User: A methionine sits on a helix at the binding site of my target, a putative quinol monooxygenase from Fundidesulfovibrio.

The target is: MPQVTVVATLVAKKGCDQELEKLLRGLVGHSRKDEGCVQYDLHRGIEEPRAYVFYEIWESMELLQKHSKTPHLEALQRDGAALIESRDIKVLEKIA

The starting 64-residue minibinder is: QSEKEIIEELKEKLEELIESGKLKSYYKNFDKEKDGYEAYRMMEYGGITDPEEAAEFYLRVMNQ

Structure prediction before any mutation:
């Protein structure tokens, strides 16, 4: 089964970046322990410091689906909703 | 079941999940046509056979 890459960009509302960052940092530790997680890294934008980017690699789409149902991801989605101005999520196949 | 029929079912399931409140707070910019097609692409790539399962997966990922 092919690996899948996820690039998730989350832009915090003005004044919410520190609170959002705390939630996102907490998610990294839990997500890295999820079955099938090959890589799970959080980045902060240089040009726009309110932007945060996850770079994720999962062993399969099935294991990404399993991750999507975990309590820690559900908690972030619930607790982060009011802090986030915009989302751009890309689910990608590595081709080179 | 044809690709067009599957996409239409996904559109309906996405709308139902959002309106029911189960996943509603996760997705502010729902576009039925765009999201239905994208959910289909993920369903096909992931080998998911149940459109309701695929719709939920799509919303959970896209509302990360």
């Amino acid at each position: 089964m092919p690996q899948v890459t996820v690039v998730a960009t989350l832009v915090a509302k003005k004044g919410c970046d520190q609170e959002l960052e705390k939630l996102l940092r907490g998610l990294v530790g839990h997500s890295r322990k999820d079955e099938g997680c090959v890589q799970y890294d959080l980045h902060r934008g240089i040009e726009e410091p309110r932007a945060y980017v996850f770079y994720e690699i999962w062993e399969s789409m099935e294991l990404l689906q399993k991750h999507s149902k975990t309590p820690h991801l559900e908690a972030l989605q619930r607790d982060g909703a009011a802090l986030i101005e915009s989302r751009d999520i890309k689910v990608l196949e590595k081709i080179a | 079941q044809s690709e067009k029929e599957i996409i239409e079912e996904l559109k309906e399931k996405l709308e139902e999940l959002i309106e029911s409140g189960k996943l509603k707070s996760y997705y502010k910019n729902f576009d039925k046509e765009k999201d239905g097609y994208e959910a289909y692409r993920m369903m096909e790539y992931g080998g998911i056979t149940d459109p309701e399962e695929a719709a939920e997966f799509y919303l959970r990922v896209m509302n990360q």

How do they meet?

Advisor: That methionine, target Met61, lies against the binder's second and third helices, while the binder's tail reaches target Gln77 and Arg87. All structures and outcomes here are computed, not measured.

User: Is binding lost with Gln64→Phe in the binder?

Advisor: No, predicted binding improves. Glutamine at the tail's tip offers only a backbone hydrogen bond to target Arg87. Phenylalanine keeps it and settles among target Ala8, Leu27, Phe54, Leu73, Leu76 and Ile89. Filling this hydrophobic pocket probably explains the gain, and the mutation is kept.

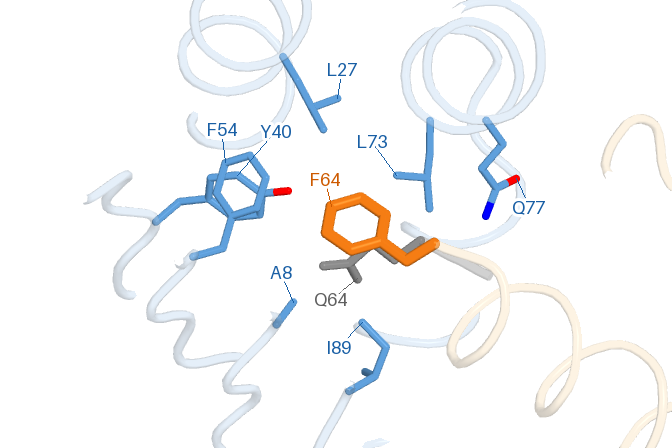
Gln64→Phe, with the old side chain gray, the new one orange, and target residues including Phe54, Leu73 and Ile89 blue. Each close-up shows one of several predicted models, with close polar atoms joined by dashes; the text follows the consensus of the predictions, so the two can differ.

User: Does Leu14→Gln/Tyr45→Ala/Gly46→Ser gain or lose affinity against the best design so far?

Advisor: It gains predicted affinity. In the binder's second helix, Ala45 gives up tyrosine's contacts with target Pro2 and Glu93 and only grazes Met61, while Ser46 rests against that methionine, which glycine hardly reaches. Position 14, in the first helix, makes no lasting contact either way. All three carry forward, though none can be credited alone.

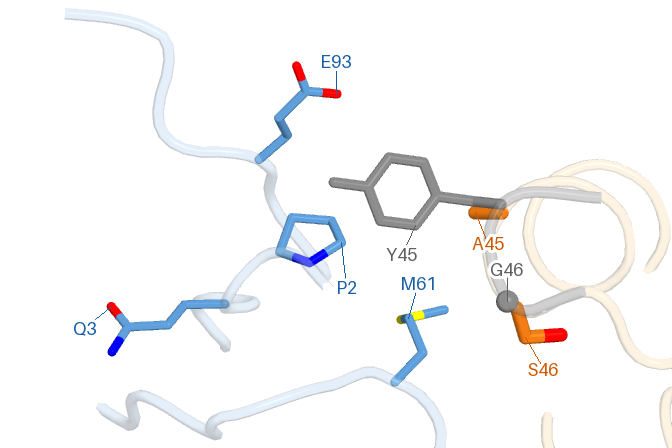
Tyr45→Ala/Gly46→Ser beside target Pro2, Met61 and Glu93.

User: What does Val61→Ile do to binding?

Advisor: Nothing notable; predicted binding holds steady. This third-helix residue touches target Leu64, and the larger isoleucine also reaches Ser68. The added contact brings no clear benefit, so valine stays.

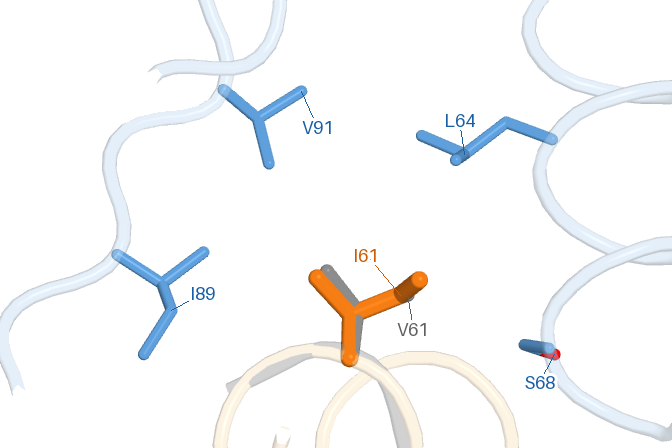
Val61→Ile near target Leu64 and Ser68.

User: What's the effect of Phe57→Trp/Met62→Arg?

Advisor: Negative, and strongly so in the prediction. In the third helix, Phe57 lies against target Met61, Leu64 and Gln65, and binder Met62 against target Ile89 and Val91. The mutant cannot be placed reliably, so its contacts are unknown. A bulkier ring may crowd the helices, or arginine's charge may suit the hydrophobic strand poorly.

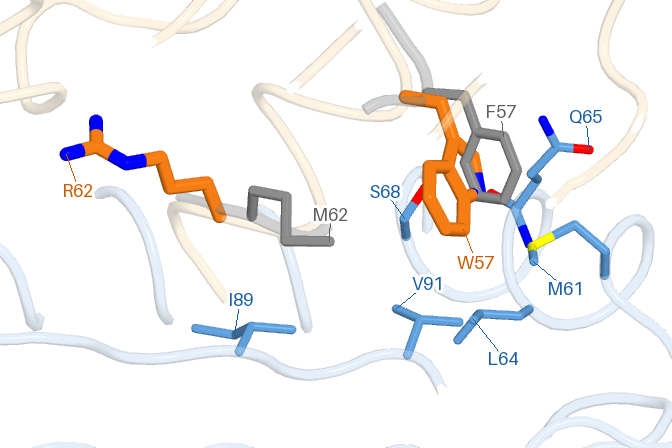
Phe57→Trp/Met62→Arg with target Met61, Leu64, Ile89 and Val91.

User: Rate Tyr26→His/Arg60→Lys: helps, hurts, or neutral?

Advisor: It hurts predicted binding. At binder loop position 26, histidine keeps tyrosine's contact with target Gln77 but loses Arg78. In the third helix, Lys60 preserves arginine's salt bridge to target Glu74, backbone hydrogen bond to Gln77 and contact with Ser68, but loses Lys69. Either shorter side chain could be responsible, and neither is kept.

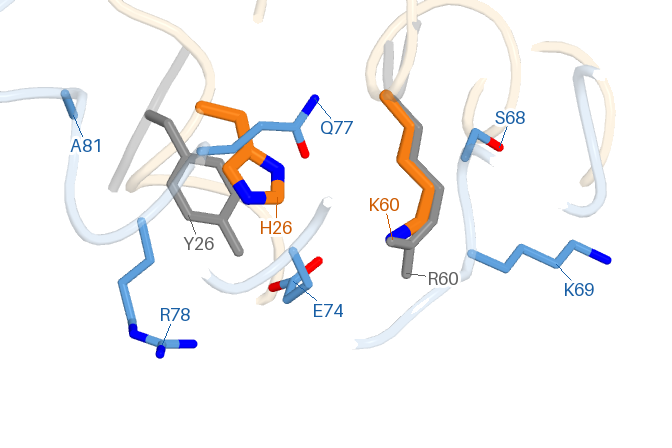
Tyr26→His/Arg60→Lys facing target Lys69, Glu74, Gln77 and Arg78.

User: Is binding lost with Leu23→Val/Val61→Ile?

Advisor: No, it is predicted to strengthen, making this the best design so far. Ile61 again adds target Ser68, while binder loop position 23 has no steady contact before or after. Binder Tyr26 now touches and hydrogen-bonds to target Glu74, which loses its salt bridge with binder Arg60, and binder Tyr27 reaches target Ala81. Since Val61→Ile alone is neutral, Val23 may be repositioning the loop, alone or together with Ile61.

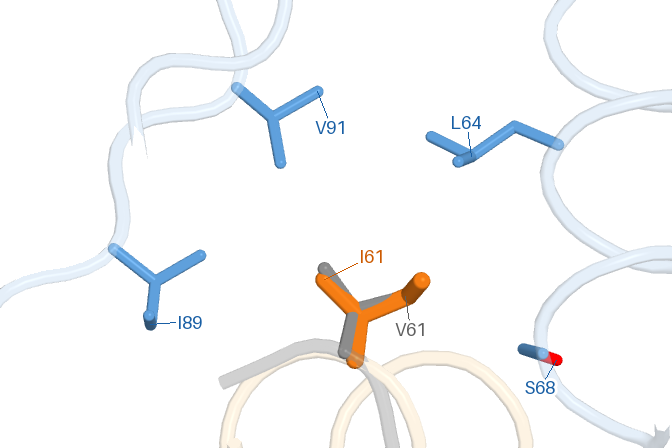
Val61→Ile among target Leu64, Ser68, Ile89 and Val91.

User: Explain whether Tyr26→Ile gains or loses affinity.

Advisor: It loses a great deal of predicted affinity. Tyrosine lies against target Glu74, Gln77 and Arg78 and hydrogen-bonds to the glutamate, whereas isoleucine holds none of them. Neighboring binder Tyr27 also lets go of target Ala81 and Ile84. A short, branched hydrocarbon seems to lack the reach and polarity this patch needs.

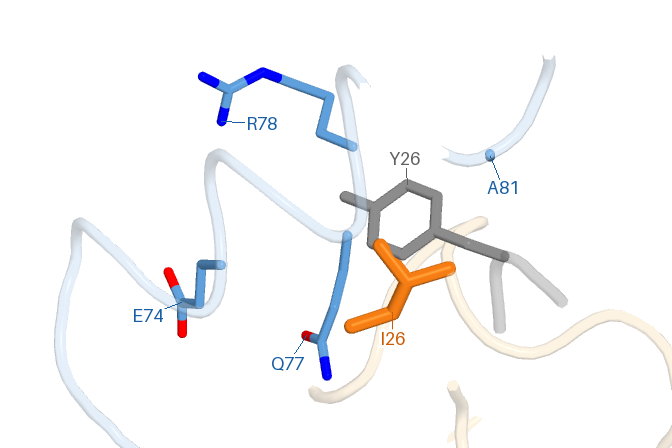
Tyr26→Ile opposite target Glu74, Gln77 and Arg78.

User: What does Ala45→Lys/Glu56→Pro/Phe57→Tyr do to binding?

Advisor: It sharply weakens predicted binding, leaving no trustworthy model of the complex. Beforehand, binder Ala45 and Glu56 only brush target Met61 and Lys69, respectively, while binder Phe57 sits against the target helix. Proline could disrupt the third helix, and tyrosine could bury an unpaired hydroxyl, but the mutations' effects cannot be separated.

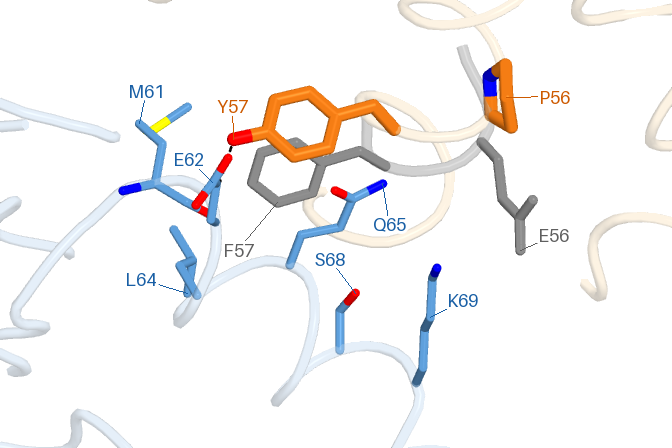
Glu56→Pro/Phe57→Tyr alongside target Met61, Leu64, Gln65 and Lys69.

User: What's the effect of Glu12→Lys?

Advisor: Neutral, by prediction. Neither side chain at this first-helix position engages the target, which may be why the charge reversal is tolerated. A backbone hydrogen bond appears between binder Met62 and target Arg87 without evident benefit, so Glu12 stays.

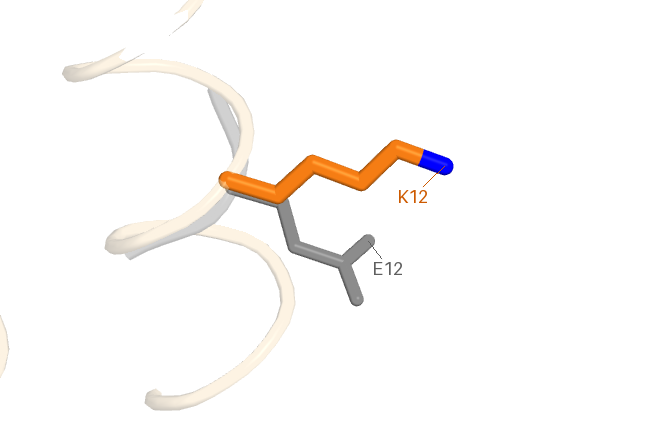
Glu12→Lys, with no target residue near enough to draw.

User: Does Tyr26→Lys/Met42→Leu/Arg60→Lys help, hurt, or make no difference?

Advisor: It hurts predicted binding badly. Lys26 leaves tyrosine's patch at target Glu74, Gln77 and Arg78 for Ala81 and Arg87, and binder Tyr27 loses target Ala81, Ile84 and Arg87. In the second helix, Leu42 keeps target Met61 but not Val91. Binder Lys60 gains a salt bridge to target Glu74 but loses Lys69. The disturbed loop is a plausible cause, though not an isolated one.

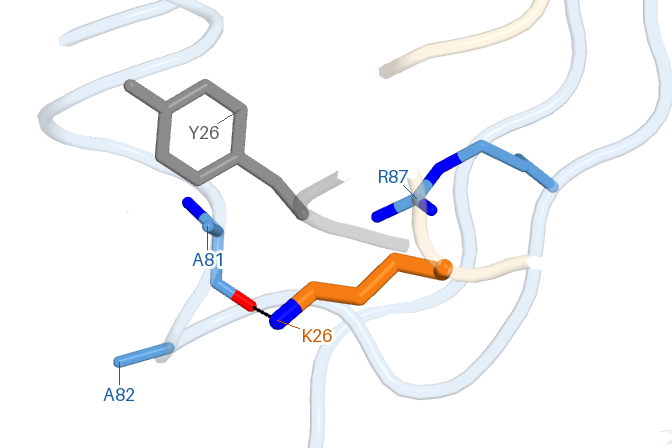
Tyr26→Lys near target Ala81 and Arg87, with the old binder laid onto the new pose.

User: Is binding lost with Ala45→Ile/Glu53→Asp/Arg60→Glu?

Advisor: Yes, predicted binding declines steeply, and the mutant's placement is too uncertain to show contacts. Binder Glu53, in the third helix, hydrogen-bonds to target Gln65, which a shorter aspartate might miss. Binder Arg60 lies along target Ser68 and Lys69, where glutamate might be repelled by nearby Glu74. Isoleucine also adds bulk where alanine skims target Met61.

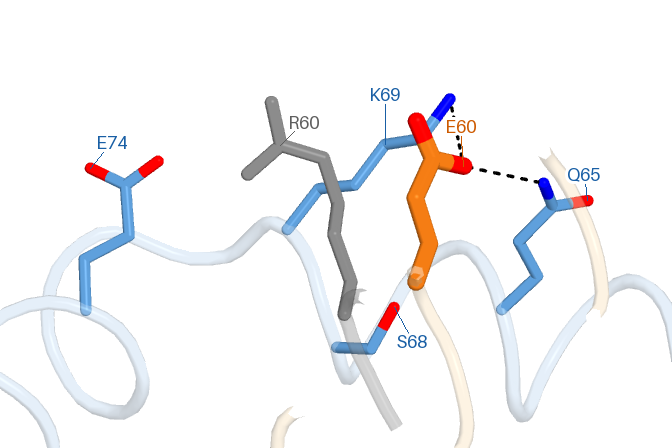
Arg60→Glu near target Ser68, Lys69 and Glu74.

User: Does the Phe30→Lys mutant gain or lose affinity?

Advisor: It gains predicted affinity and becomes the best design so far. Neither residue at this loop position steadily touches the target. Elsewhere, binder Phe64 adds packing against target Gln77 and Arg87, while binder Tyr27 loses target Ala81 and Ile84. The effect appears indirect, and the contacts don't clearly explain it.

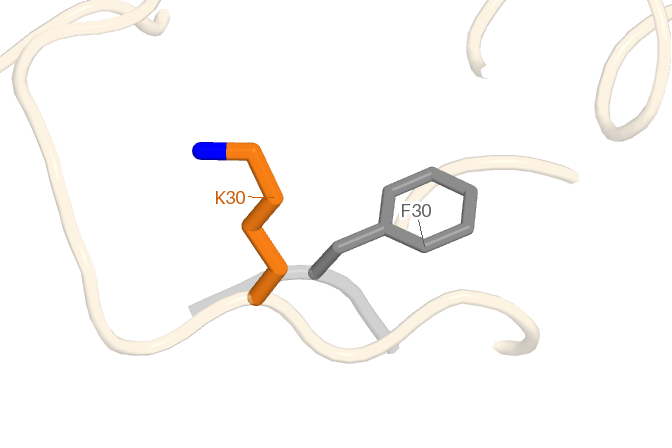
Phe30→Lys, with no target residue within drawing range.

User: What does Tyr26→Lys/Phe57→Tyr/Asn63→Leu do to binding?

Advisor: It greatly weakens predicted binding, and no dependable arrangement emerges. The mutant removes the tyrosine that bonds to target Glu74, adds a hydroxyl to the ring beside target Met61 and Leu64, and replaces the tail asparagine that touches target Gln77 and shares a backbone hydrogen bond with it. Any of these could contribute.

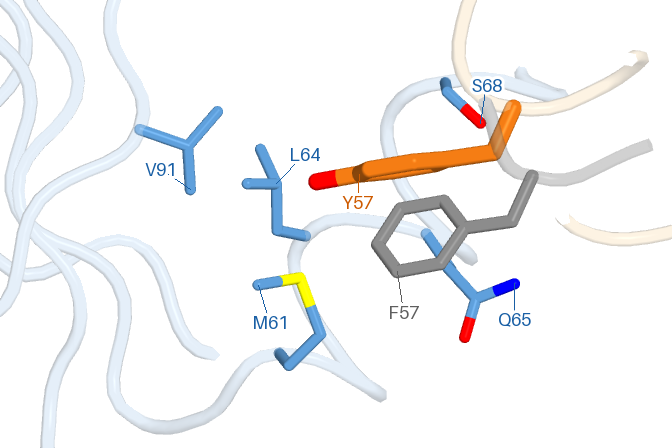
Phe57→Tyr with target Met61, Leu64, Gln65 and Ser68.

User: How does Tyr27→Phe/Glu56→Val affect binding?

Advisor: Negatively, in the prediction. Binder loop residue 27 touches target Arg87 with or without its hydroxyl. Val56 loses glutamate's glancing contact with target Lys69, and binder Arg60 loses that lysine too, although binder Tyr26 gains target Ala81. Removing a negative charge near the lysine may matter, but so may the missing hydroxyl.

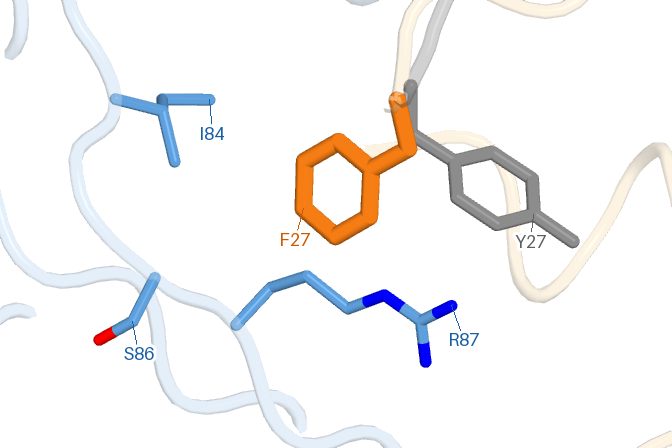
Tyr27→Phe beside target Ile84, Ser86 and Arg87.

User: Rate Phe64→Tyr: helps, hurts, or neutral?

Advisor: It hurts computed binding. In the best design so far, Phe64 touches target Leu10, Leu76, Gln77, Arg87 and Ile89. Tyrosine keeps Ile89 and the backbone bond to Arg87, but otherwise shifts to target Ala8, Phe54, Glu56 and Leu73, hydrogen-bonding to target Tyr40 and Glu56. Those bonds may not repay the cost of burying a hydroxyl. Binder Tyr26 also trades packing against target Glu74 for Ala81.

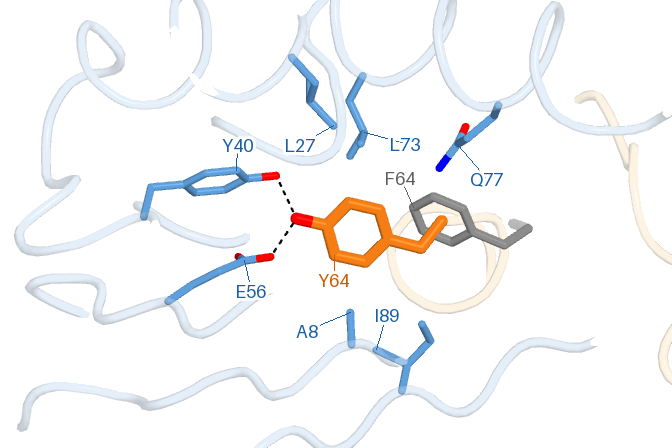
Phe64→Tyr among target Tyr40, Glu56, Leu73 and Ile89.

User: Is binding lost with Ile61→Val?

Advisor: No, it's predicted to be preserved. Isoleucine rests against target Leu64 and Ser68, whereas valine merely skims Ser68, Gln77, Ile89 and Val91. Binder Phe57 loses target Ser68, and binder Tyr26 gains target Ala81. Isoleucine stays, but the tie suggests that Leu23→Val drives the earlier paired gain.

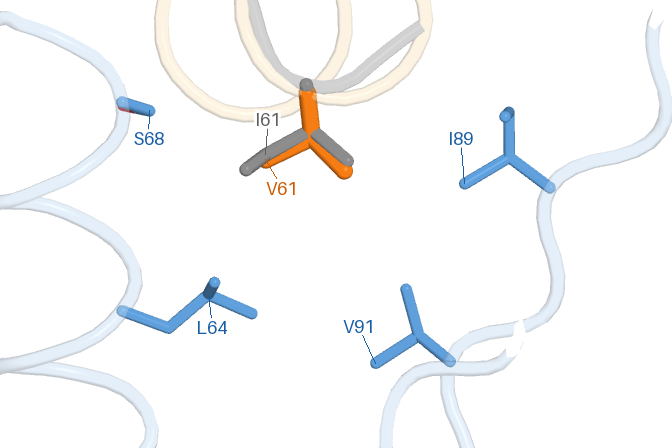
Ile61→Val near target Leu64, Ser68, Ile89 and Val91.

User: Explain whether Phe64→Met gains or loses affinity.

Advisor: It loses predicted affinity. Methionine keeps target Ile89 and the backbone bond to Arg87, but exchanges the ring's other contacts for target Ala8 and Phe54. Binder Tyr26 again swaps packing against target Glu74 for Ala81. A slim, flexible chain probably fills the pocket less well than a rigid ring.

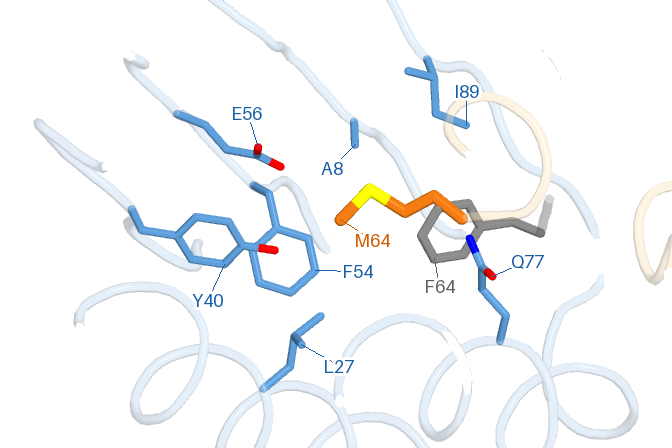
Phe64→Met among target Ala8, Phe54 and Ile89.

User: Which design is best overall, and what does this target want?

Advisor: The best carries Leu14→Gln/Leu23→Val/Phe30→Lys/Tyr45→Ala/Gly46→Ser/Val61→Ile/Gln64→Phe. Its predicted binding is far better than the starting design's, and its interface is modelled with confidence.

Its sequence is: QSEKEIIEELKEKQEELIESGKVKSYYKNKDKEKDGYEAYRMMEASGITDPEEAAEFYLRIMNF

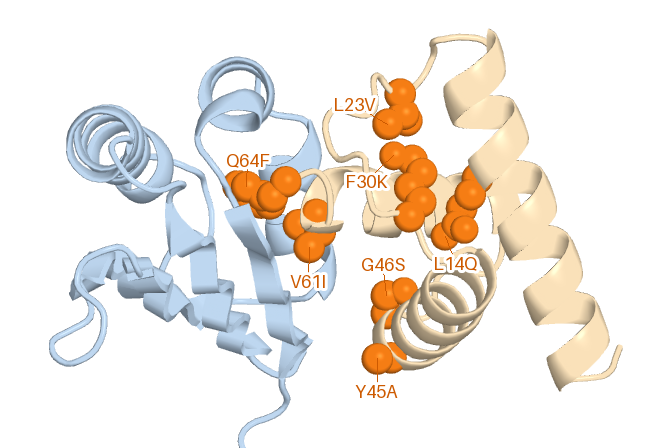
The whole final complex, with the target pale blue, the binder pale orange, and side chains that differ from the start as orange spheres.

The predictions favor a nonpolar aromatic ring at binder position 64, in the pocket by target Leu76 and Ile89, where phenylalanine beats glutamine, tyrosine and methionine. They also favor binder Tyr26, whose ring and hydroxyl suit target Glu74, Gln77 and Arg78. Single mutations support both choices.

Combined mutations suggest, less firmly, keeping binder Phe57 against target Met61 and Leu64, binder Met62 against target Ile89, and binder Arg60 along target Ser68 and Lys69. Small residues fit binder positions 45 and 46, and position 61 accepts valine or isoleucine. Binder loop positions 23 and 30 appear to matter without touching the target.

The predictions disfavor replacing Tyr26 or Phe64, even when new hydrogen bonds form. With less certainty about the individual cause, they also disfavor a larger ring at binder position 57, proline in the third helix, an acid at 60 and a positive charge at 62.